Fitting a minibinder to an ArsR/SmtB family transcription factor

A surface that mixes proline and aromatic rings with long, positively charged side chains poses a double problem: a binder must cover the nonpolar patches without stranding the charges beside them. This site on a bacterial metalloregulator of the ArsR/SmtB transcription factor family is such a surface. No measurements enter this account; every structure and outcome was predicted.

Target sequence: MDDKLLDELSLRAEIFKAMGHPSRLLILDTLAVGPRPVTDLANLVGDNMSTVSRHLSVLRTAGLIDSRRSANQIFYYLKVPCLPRFSACIQAEVKNRRKSRREDGSEPKCTQDCGLGGLSCQEP

Starting binder sequence: SYPQAAADRVWQILRKARGPASEIERRARRTFERYAERMSPEELRFAREMFEIGLEQFRRARAQ

The two are predicted to dock like this:
């Protein structure tokens, strides 16, 4: 692997690592709707300010968010316009997996011509 | 809050609308101006700054 390709893949990997935490995903999902004051993000996560600040630092270092001071508030916003579409795609898969597990208690293989062997044949 | 709602609506237009860039920008600006009619000066500064950030991101994405 040449040095340029390795550098590009490494940068992309760091973005995914930055996203790999439930609190950071919640922050990103919230900012996908629009900008938010830091106090709103702290209340949302429900953690102390030092932990929330660390999460925000991780996301900012990865280039996913940034902040701006406006009047007497600091607010954050999402820097990557395509991220909301990616997040929505992943969320749809998460919902699909939960629906399948809830209905039969296992990971079913859905086939259109199976008989009544699996609960997935009743699925919308 | 009202200025956050305005920013949310404008950012959704800039990120989700399809069509020519000039029409999307015009729609976003019209939407922003409609909200701005009911804002205090401080609220307007926040909402305008958010609009300009969103617009810059939109233009950069379309230039790619």

The 64-residue binder faced the target with its first and third helices. From the first, Asp8 formed a salt bridge with target Arg36, Trp11 lay against target Pro35 and Tyr77, and Arg15 hydrogen-bonded to the target backbone. From the third, Phe46, Met50 and Ile53 met target Phe75, Pro35 and Tyr77, respectively. Each trial modified the best design so far, called the current lead.

Trial 1 changed lysine 16 to tyrosine, phenylalanine 46 to histidine and methionine 50 to phenylalanine. In this variant, the binder's predicted hold on the target was stronger. Where methionine had reached only target Pro35, the Phe50 ring also met target Arg68, Phe75 and Tyr77. His46 stayed against target Phe75 and added a hydrogen bond to target Ser70, while Tyr16 found target Pro84 and Arg85, where lysine had made no lasting contact. Any of these gains could have helped, and all three substitutions were carried forward.

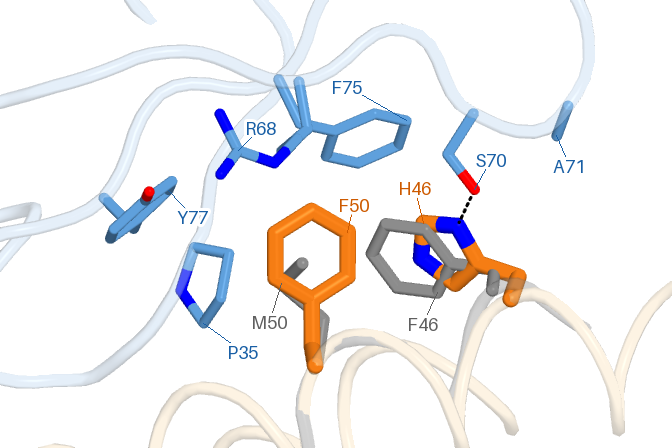
Methionine 50 to phenylalanine and phenylalanine 46 to histidine near target Pro35, Ser70 and Phe75, with old side chains gray, new ones orange and target residues blue. Here and below, any dashes link polar atoms that lie close in one sampled model; the discussion ignores those that don't recur across predictions.

Trial 2 changed glutamine 4 to leucine, tyrosine 16 to glutamate and histidine 46 to tyrosine. With these substitutions, the binder was predicted to bind less tightly. Position 4 moved from target Arg36 to Pro37 and Phe75, Glu16 lost the tyrosine's contacts, and Tyr46 gave up the bond to target Ser70. Binder Arg15 also let go of target Leu78, showing that losses can spread to unchanged residues.

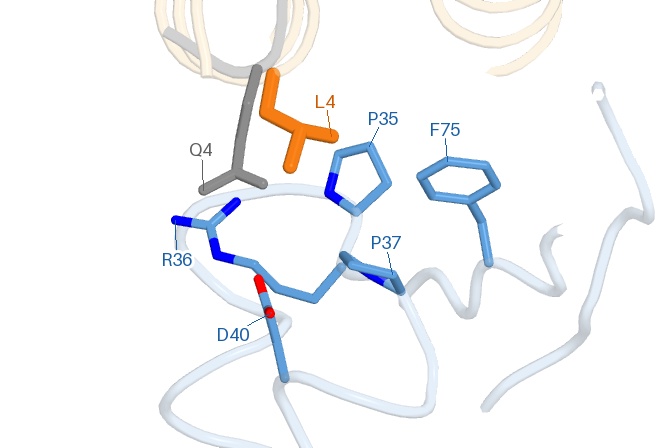
Glutamine 4 to leucine near target Arg36, Pro37 and Phe75.

Trial 3 changed alanine 7 to aspartate, tyrosine 16 to serine and alanine 61 to arginine. Predicted engagement of the target waned sharply. The variant could not be placed reliably, so its contacts were unknown. The alanines had grazed target Pro35 and Pro81, and charges may have suited those nonpolar rings poorly.

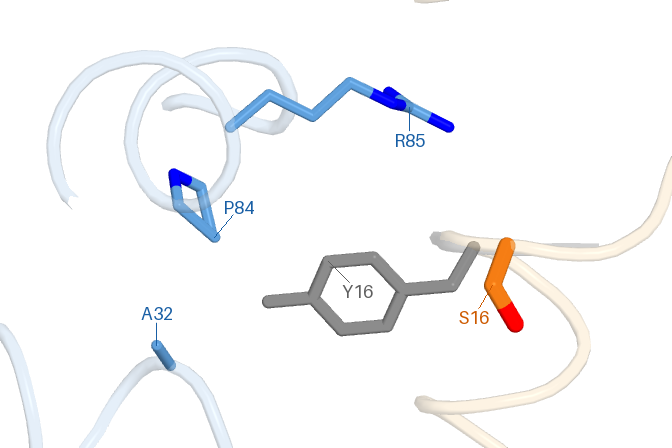
Tyrosine 16 to serine, overlaid on the earlier pose, near target Pro84 and Arg85.

Trial 4 changed histidine 46 to arginine, glutamate 49 to glutamine and phenylalanine 50 to leucine. When these went into the binder, computed affinity fell steeply. No trustworthy arrangement emerged. His46 and Glu49 had both hydrogen-bonded to target Ser70, and replacing them also made the binder more positive near target Arg68, which perhaps compounded the loss of the Phe50 ring.

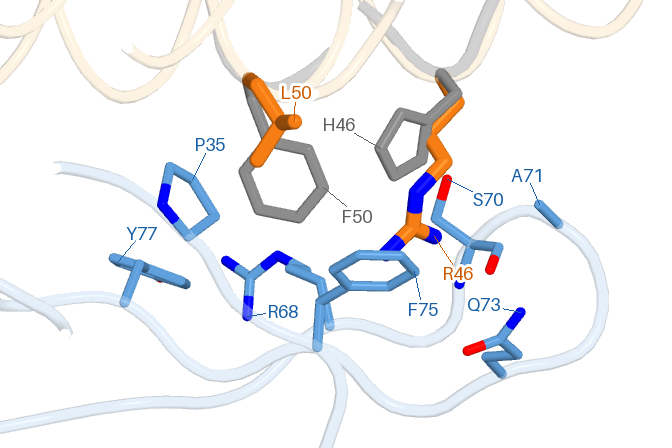
Phenylalanine 50 to leucine and histidine 46 to arginine, overlaid near target Arg68, Ser70 and Phe75.

Trial 5 changed arginine 15 to histidine, phenylalanine 50 to tryptophan and isoleucine 53 to valine. The modelled hold was far weaker, and the binder's position uncertain. Histidine may have been too short to reproduce arginine's bond to the backbone of target Leu78, and tryptophan too bulky for the space phenylalanine had filled.

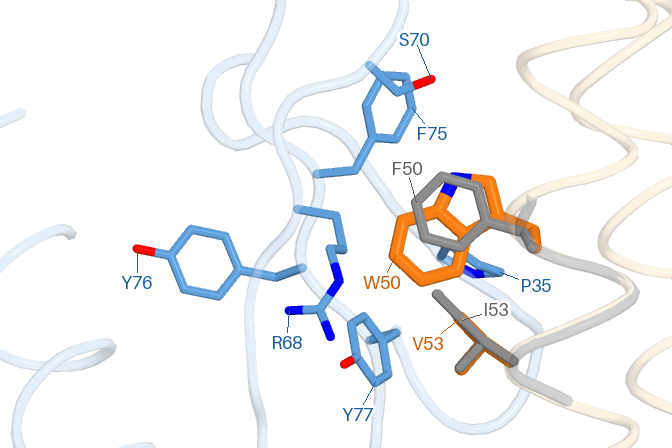
Phenylalanine 50 to tryptophan and isoleucine 53 to valine, overlaid near target Arg68, Phe75 and Tyr77.

Trial 6 changed alanine 7 to isoleucine, phenylalanine 50 to alanine and glutamine 57 to leucine. This binder was expected to bind much less tightly. There was no dependable structure to inspect, but alanine lacks the ring that had spanned target Pro35, Phe75 and Tyr77, and a leucine side chain cannot make glutamine's hydrogen bond to target Leu78.

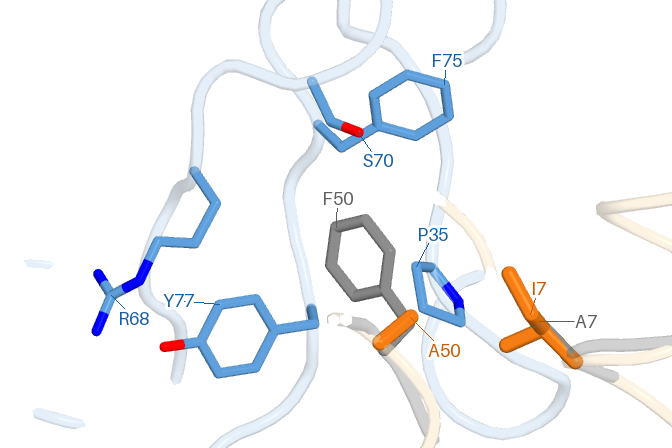
Phenylalanine 50 to alanine and alanine 7 to isoleucine, overlaid near target Pro35, Phe75 and Tyr77.

Trial 7 changed arginine 15 to histidine, phenylalanine 50 to glycine and glutamine 57 to lysine. Computed engagement dropped greatly, leaving no clear binding geometry. Both side chains that had bonded to target Leu78 were replaced at once. Glycine also removed the central ring and, being flexible, may have loosened the third helix.

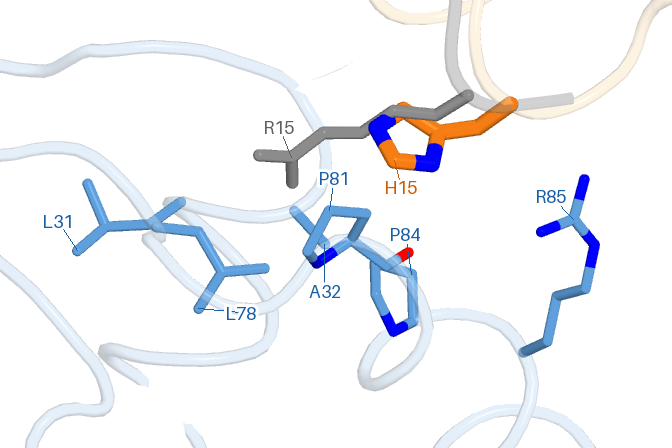
Arginine 15 to histidine, overlaid near target Ala32, Leu78 and Arg85.

Trial 8 changed glutamine 4 to phenylalanine, aspartate 8 to glycine and glutamine 57 to histidine. With these in place, predicted affinity fell a long way, and the new contacts could not be established. Gln4 and Asp8 had both met target Arg36, so leaving that charge without its acidic partner was one plausible cost.

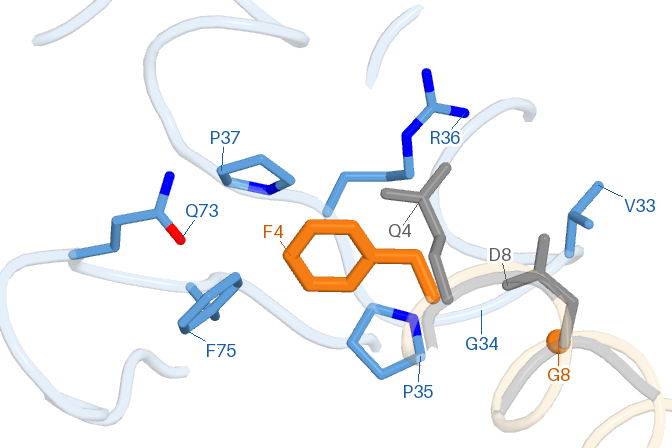
Glutamine 4 to phenylalanine and aspartate 8 to glycine near target Val33 and Arg36.

Trial 9 changed tryptophan 11 to tyrosine, glutamate 33 to serine and histidine 46 to phenylalanine. The variant's predicted hold was weaker. The smaller Tyr11 touched target Gly34 and Pro35 but no longer reached Tyr77. Phe46 still rested against target Ser70 and Phe75, without histidine's hydrogen bond. Binder position 33, on the second helix, made no regular contact before or after.

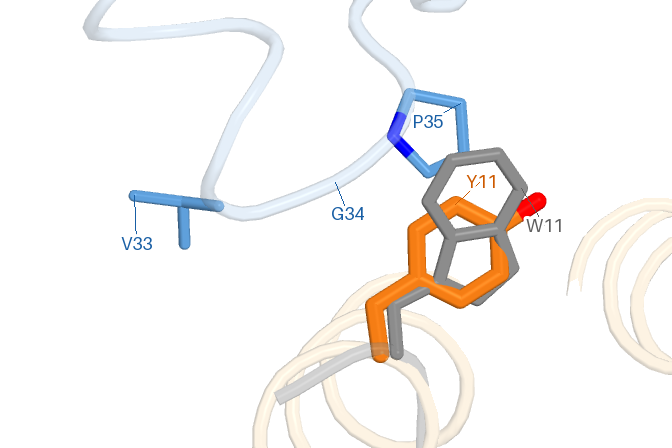
Tryptophan 11 to tyrosine near target Gly34 and Pro35, with the old binder overlaid on the new pose.

Trial 10 changed tyrosine 2 to asparagine, alanine 7 to threonine and glutamate 52 to aspartate. With these substitutions, the binder was predicted to bind more tightly. Thr7 settled against target Pro35, which alanine had only brushed. That small extension offered the most visible explanation, although positions 2 and 52, which stayed clear of the target, could have acted indirectly. All three substitutions entered the current lead.

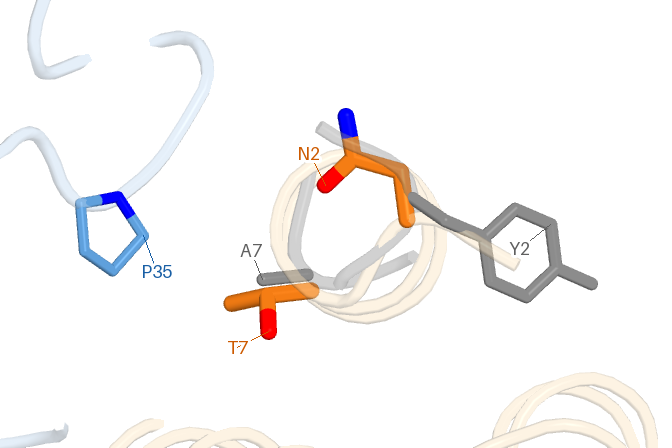
Alanine 7 to threonine and tyrosine 2 to asparagine, shown with target Pro35.

Trial 11 changed glutamine 4 to aspartate, glutamine 12 to methionine and histidine 46 to methionine. Modelled engagement waned markedly. Despite its complementary charge, Asp4 did not keep glutamine's contact with target Arg36. Met46 preserved the packing but lost the hydrogen bond to target Ser70, while position 12 remained at the fringe of the interface.

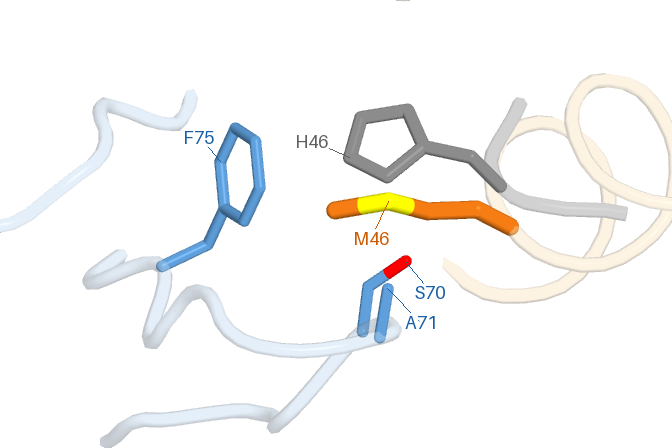
Histidine 46 to methionine near target Ser70 and Phe75.

Trial 12 changed aspartate 8 to glutamate, arginine 15 to valine and glutamine 57 to threonine. When these were introduced, computed affinity fell sharply. Glu8 kept the salt bridge to target Arg36, but neither Val15 nor Thr57 bonded to the backbone of target Leu78. Their new contacts with target Pro84 and Pro81 apparently did not compensate, and binder Phe50 also slipped off target Tyr77.

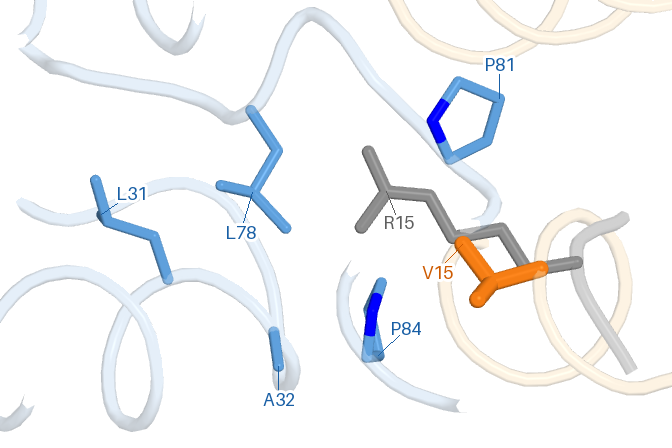
Arginine 15 to valine near target Leu78 and Pro84.

Trial 13 changed tyrosine 16 to glutamate, glutamate 42 to aspartate and phenylalanine 50 to tyrosine. The predicted hold was much weaker. Glu16 left target Pro84, and Asp42 lost a faint contact with target Ala71. Tyr50 kept target Pro35 and Phe75 but not Arg68 or Tyr77, suggesting that even an added hydroxyl could disturb the ring's fit.

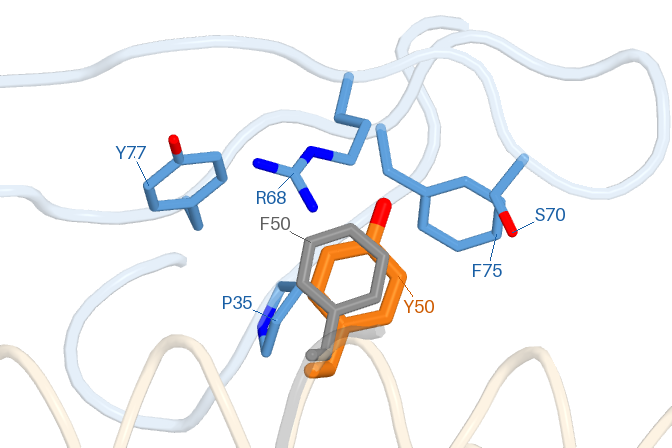
Phenylalanine 50 to tyrosine near target Pro35, Arg68, Phe75 and Tyr77.

Trial 14 changed arginine 15 to tryptophan, glutamate 49 to tyrosine and phenylalanine 50 to leucine. This binder was expected to bind far less tightly, and no reliable complex emerged. Bulky rings replaced the polar partners of target Leu78 and Arg68, while leucine probably covered less of the central patch than phenylalanine had.

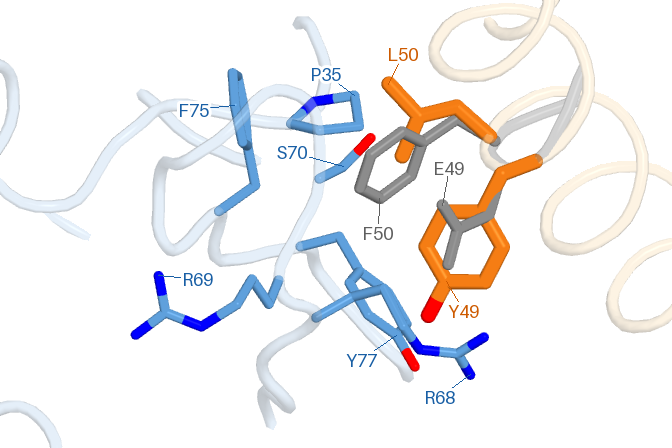
Phenylalanine 50 to leucine and glutamate 49 to tyrosine, overlaid near target Arg68, Ser70 and Phe75.

Trial 15 changed tyrosine 16 to isoleucine, histidine 46 to valine and isoleucine 53 to valine. Predicted engagement waned. Val53 still met target Tyr77, but Ile16 lost target Pro84 and Val46 could not hydrogen-bond to target Ser70. Elsewhere, binder Arg15 lost its backbone bond to target Arg85, and binder Glu49 its salt bridge to target Arg68.

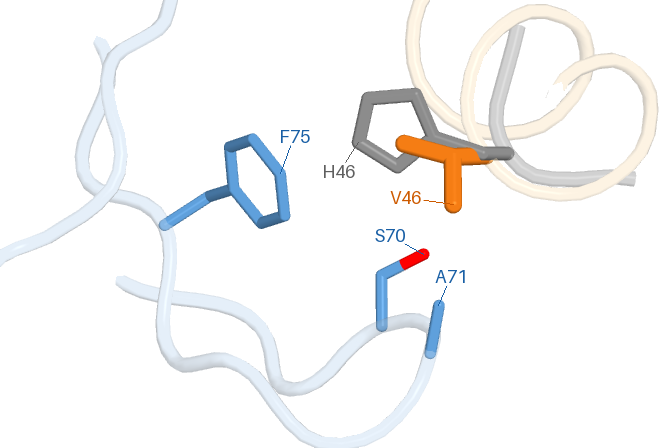
Histidine 46 to valine near target Ser70 and Phe75.

Trial 16 changed glutamine 4 to methionine, threonine 7 to leucine and tyrosine 16 to leucine. Once these were in the binder, computed affinity fell steeply. The original side chains had rested on target Arg36, Pro35 and Pro84. Their hydrophobic replacements may have had unsuitable shapes, but without a credible structure the cause remained open.

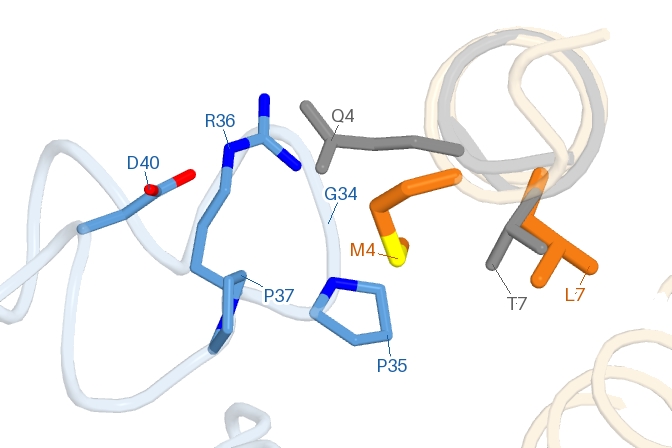
Glutamine 4 to methionine and threonine 7 to leucine, overlaid near target Pro35 and Arg36.

Trial 17 changed threonine 7 to valine, phenylalanine 32 to leucine and glutamate 49 to methionine. The variant's predicted hold was stronger. Val7 stayed on target Pro35, with a methyl in place of threonine's hydroxyl, plausibly a better match for proline. Met49 lay against target Arg68, giving up the salt bridge and the bond to target Ser70. Such polar contacts can yield little net benefit, because forming them displaces water. Binder Leu32 made no lasting target contact, while Arg15 gained a bond to the backbone of target Ala32. No substitution could be credited alone, and all three were kept.

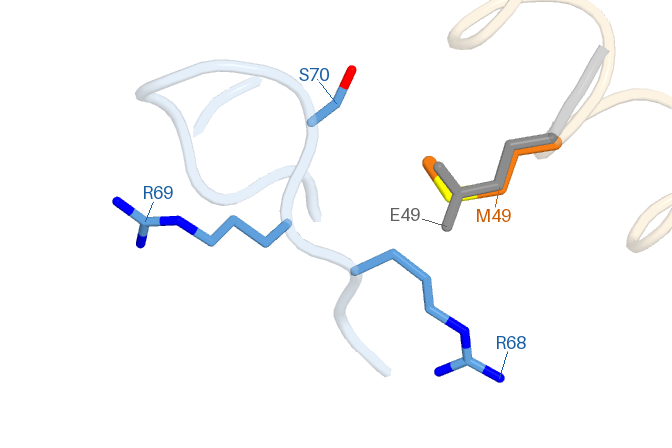
Glutamate 49 to methionine near target Arg68 and Ser70.

Trial 18 changed aspartate 8 to glycine, phenylalanine 50 to methionine and isoleucine 53 to leucine. With these, the binder was predicted to bind much less tightly, and its placement was unresolved. Methionine 50 had been tolerated in the starting design, but here the ring disappeared along with the acidic partner of target Arg36, probably weakening both helices' contacts.

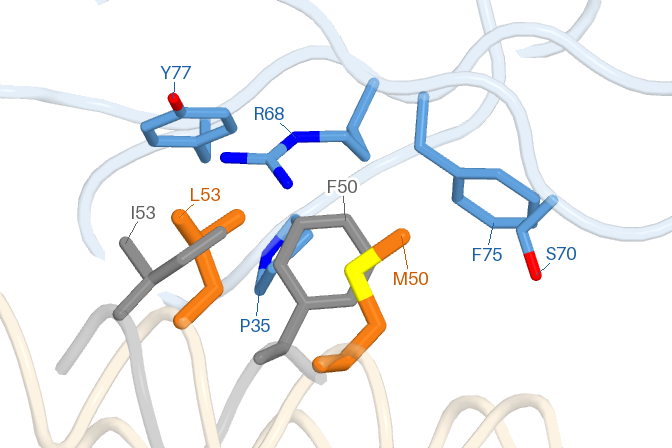
Phenylalanine 50 to methionine and isoleucine 53 to leucine near target Pro35, Phe75 and Tyr77.

Trial 19 changed aspartate 8 to glycine, arginine 15 to alanine and methionine 49 to glutamate. Modelled engagement waned greatly. Gly8 lost the salt bridge to target Arg36, and Ala15 lost the bonds to target Ala32 and Leu78, though its backbone still bonded to target Arg85. Glu49 recovered its polar contacts with target Arg68 and Ser70, apparently without offsetting those losses.

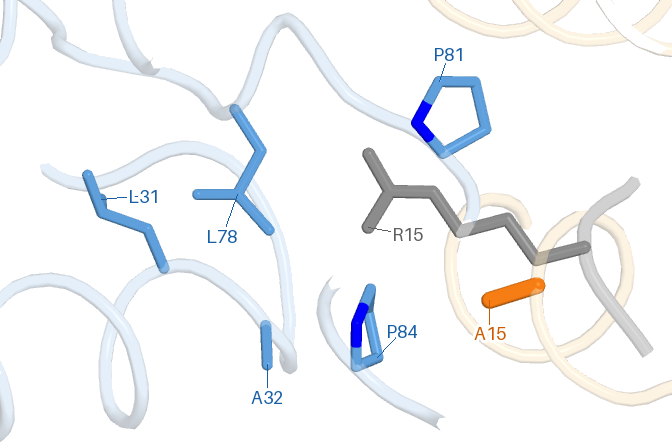
Arginine 15 to alanine near target Ala32, Leu78 and Pro84.

The design from trial 17 was therefore the best overall, predicted to bind far better than the start. It carried Asn2, Val7, Tyr16, Leu32, His46, Met49, Phe50 and Asp52 as its new residues.

Final binder sequence: SNPQAAVDRVWQILRYARGPASEIERRARRTLERYAERMSPEELRHARMFFDIGLEQFRRARAQ

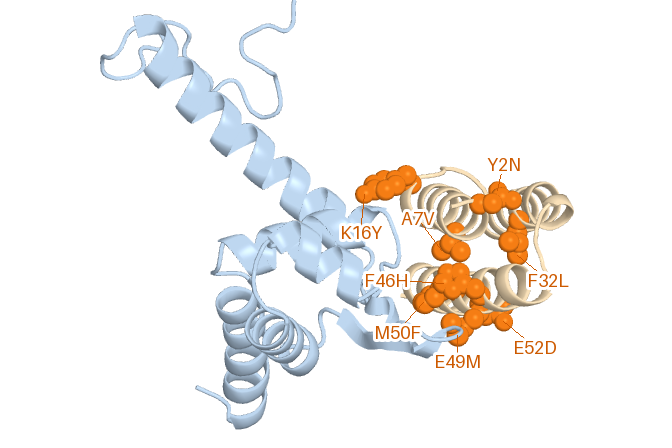
The final complex, with the target pale blue, the binder pale orange and side chains that differ from the start as orange spheres.

The predictions favored an aromatic center on the binder: Phe50 against target Pro35, Arg68, Phe75 and Tyr77, supported by Trp11 and Ile53. Around it they favored precise polar partners, with an acid at position 8 for target Arg36, histidine at 46 for target Ser70, and the long Arg15 and Gln57 for the backbone of target Leu78. At the edges, the preferred designs had glutamine at 4, a small branched residue at 7 and tyrosine at 16, while position 49 did not need a charge.

The predictions disfavored variants that replaced Phe50 with anything tried, larger or smaller, removed Arg15, His46 or Tyr16, or put glycine at position 8. Because substitutions always came in groups, these preferences remain inferences, best supported where the same pattern recurred.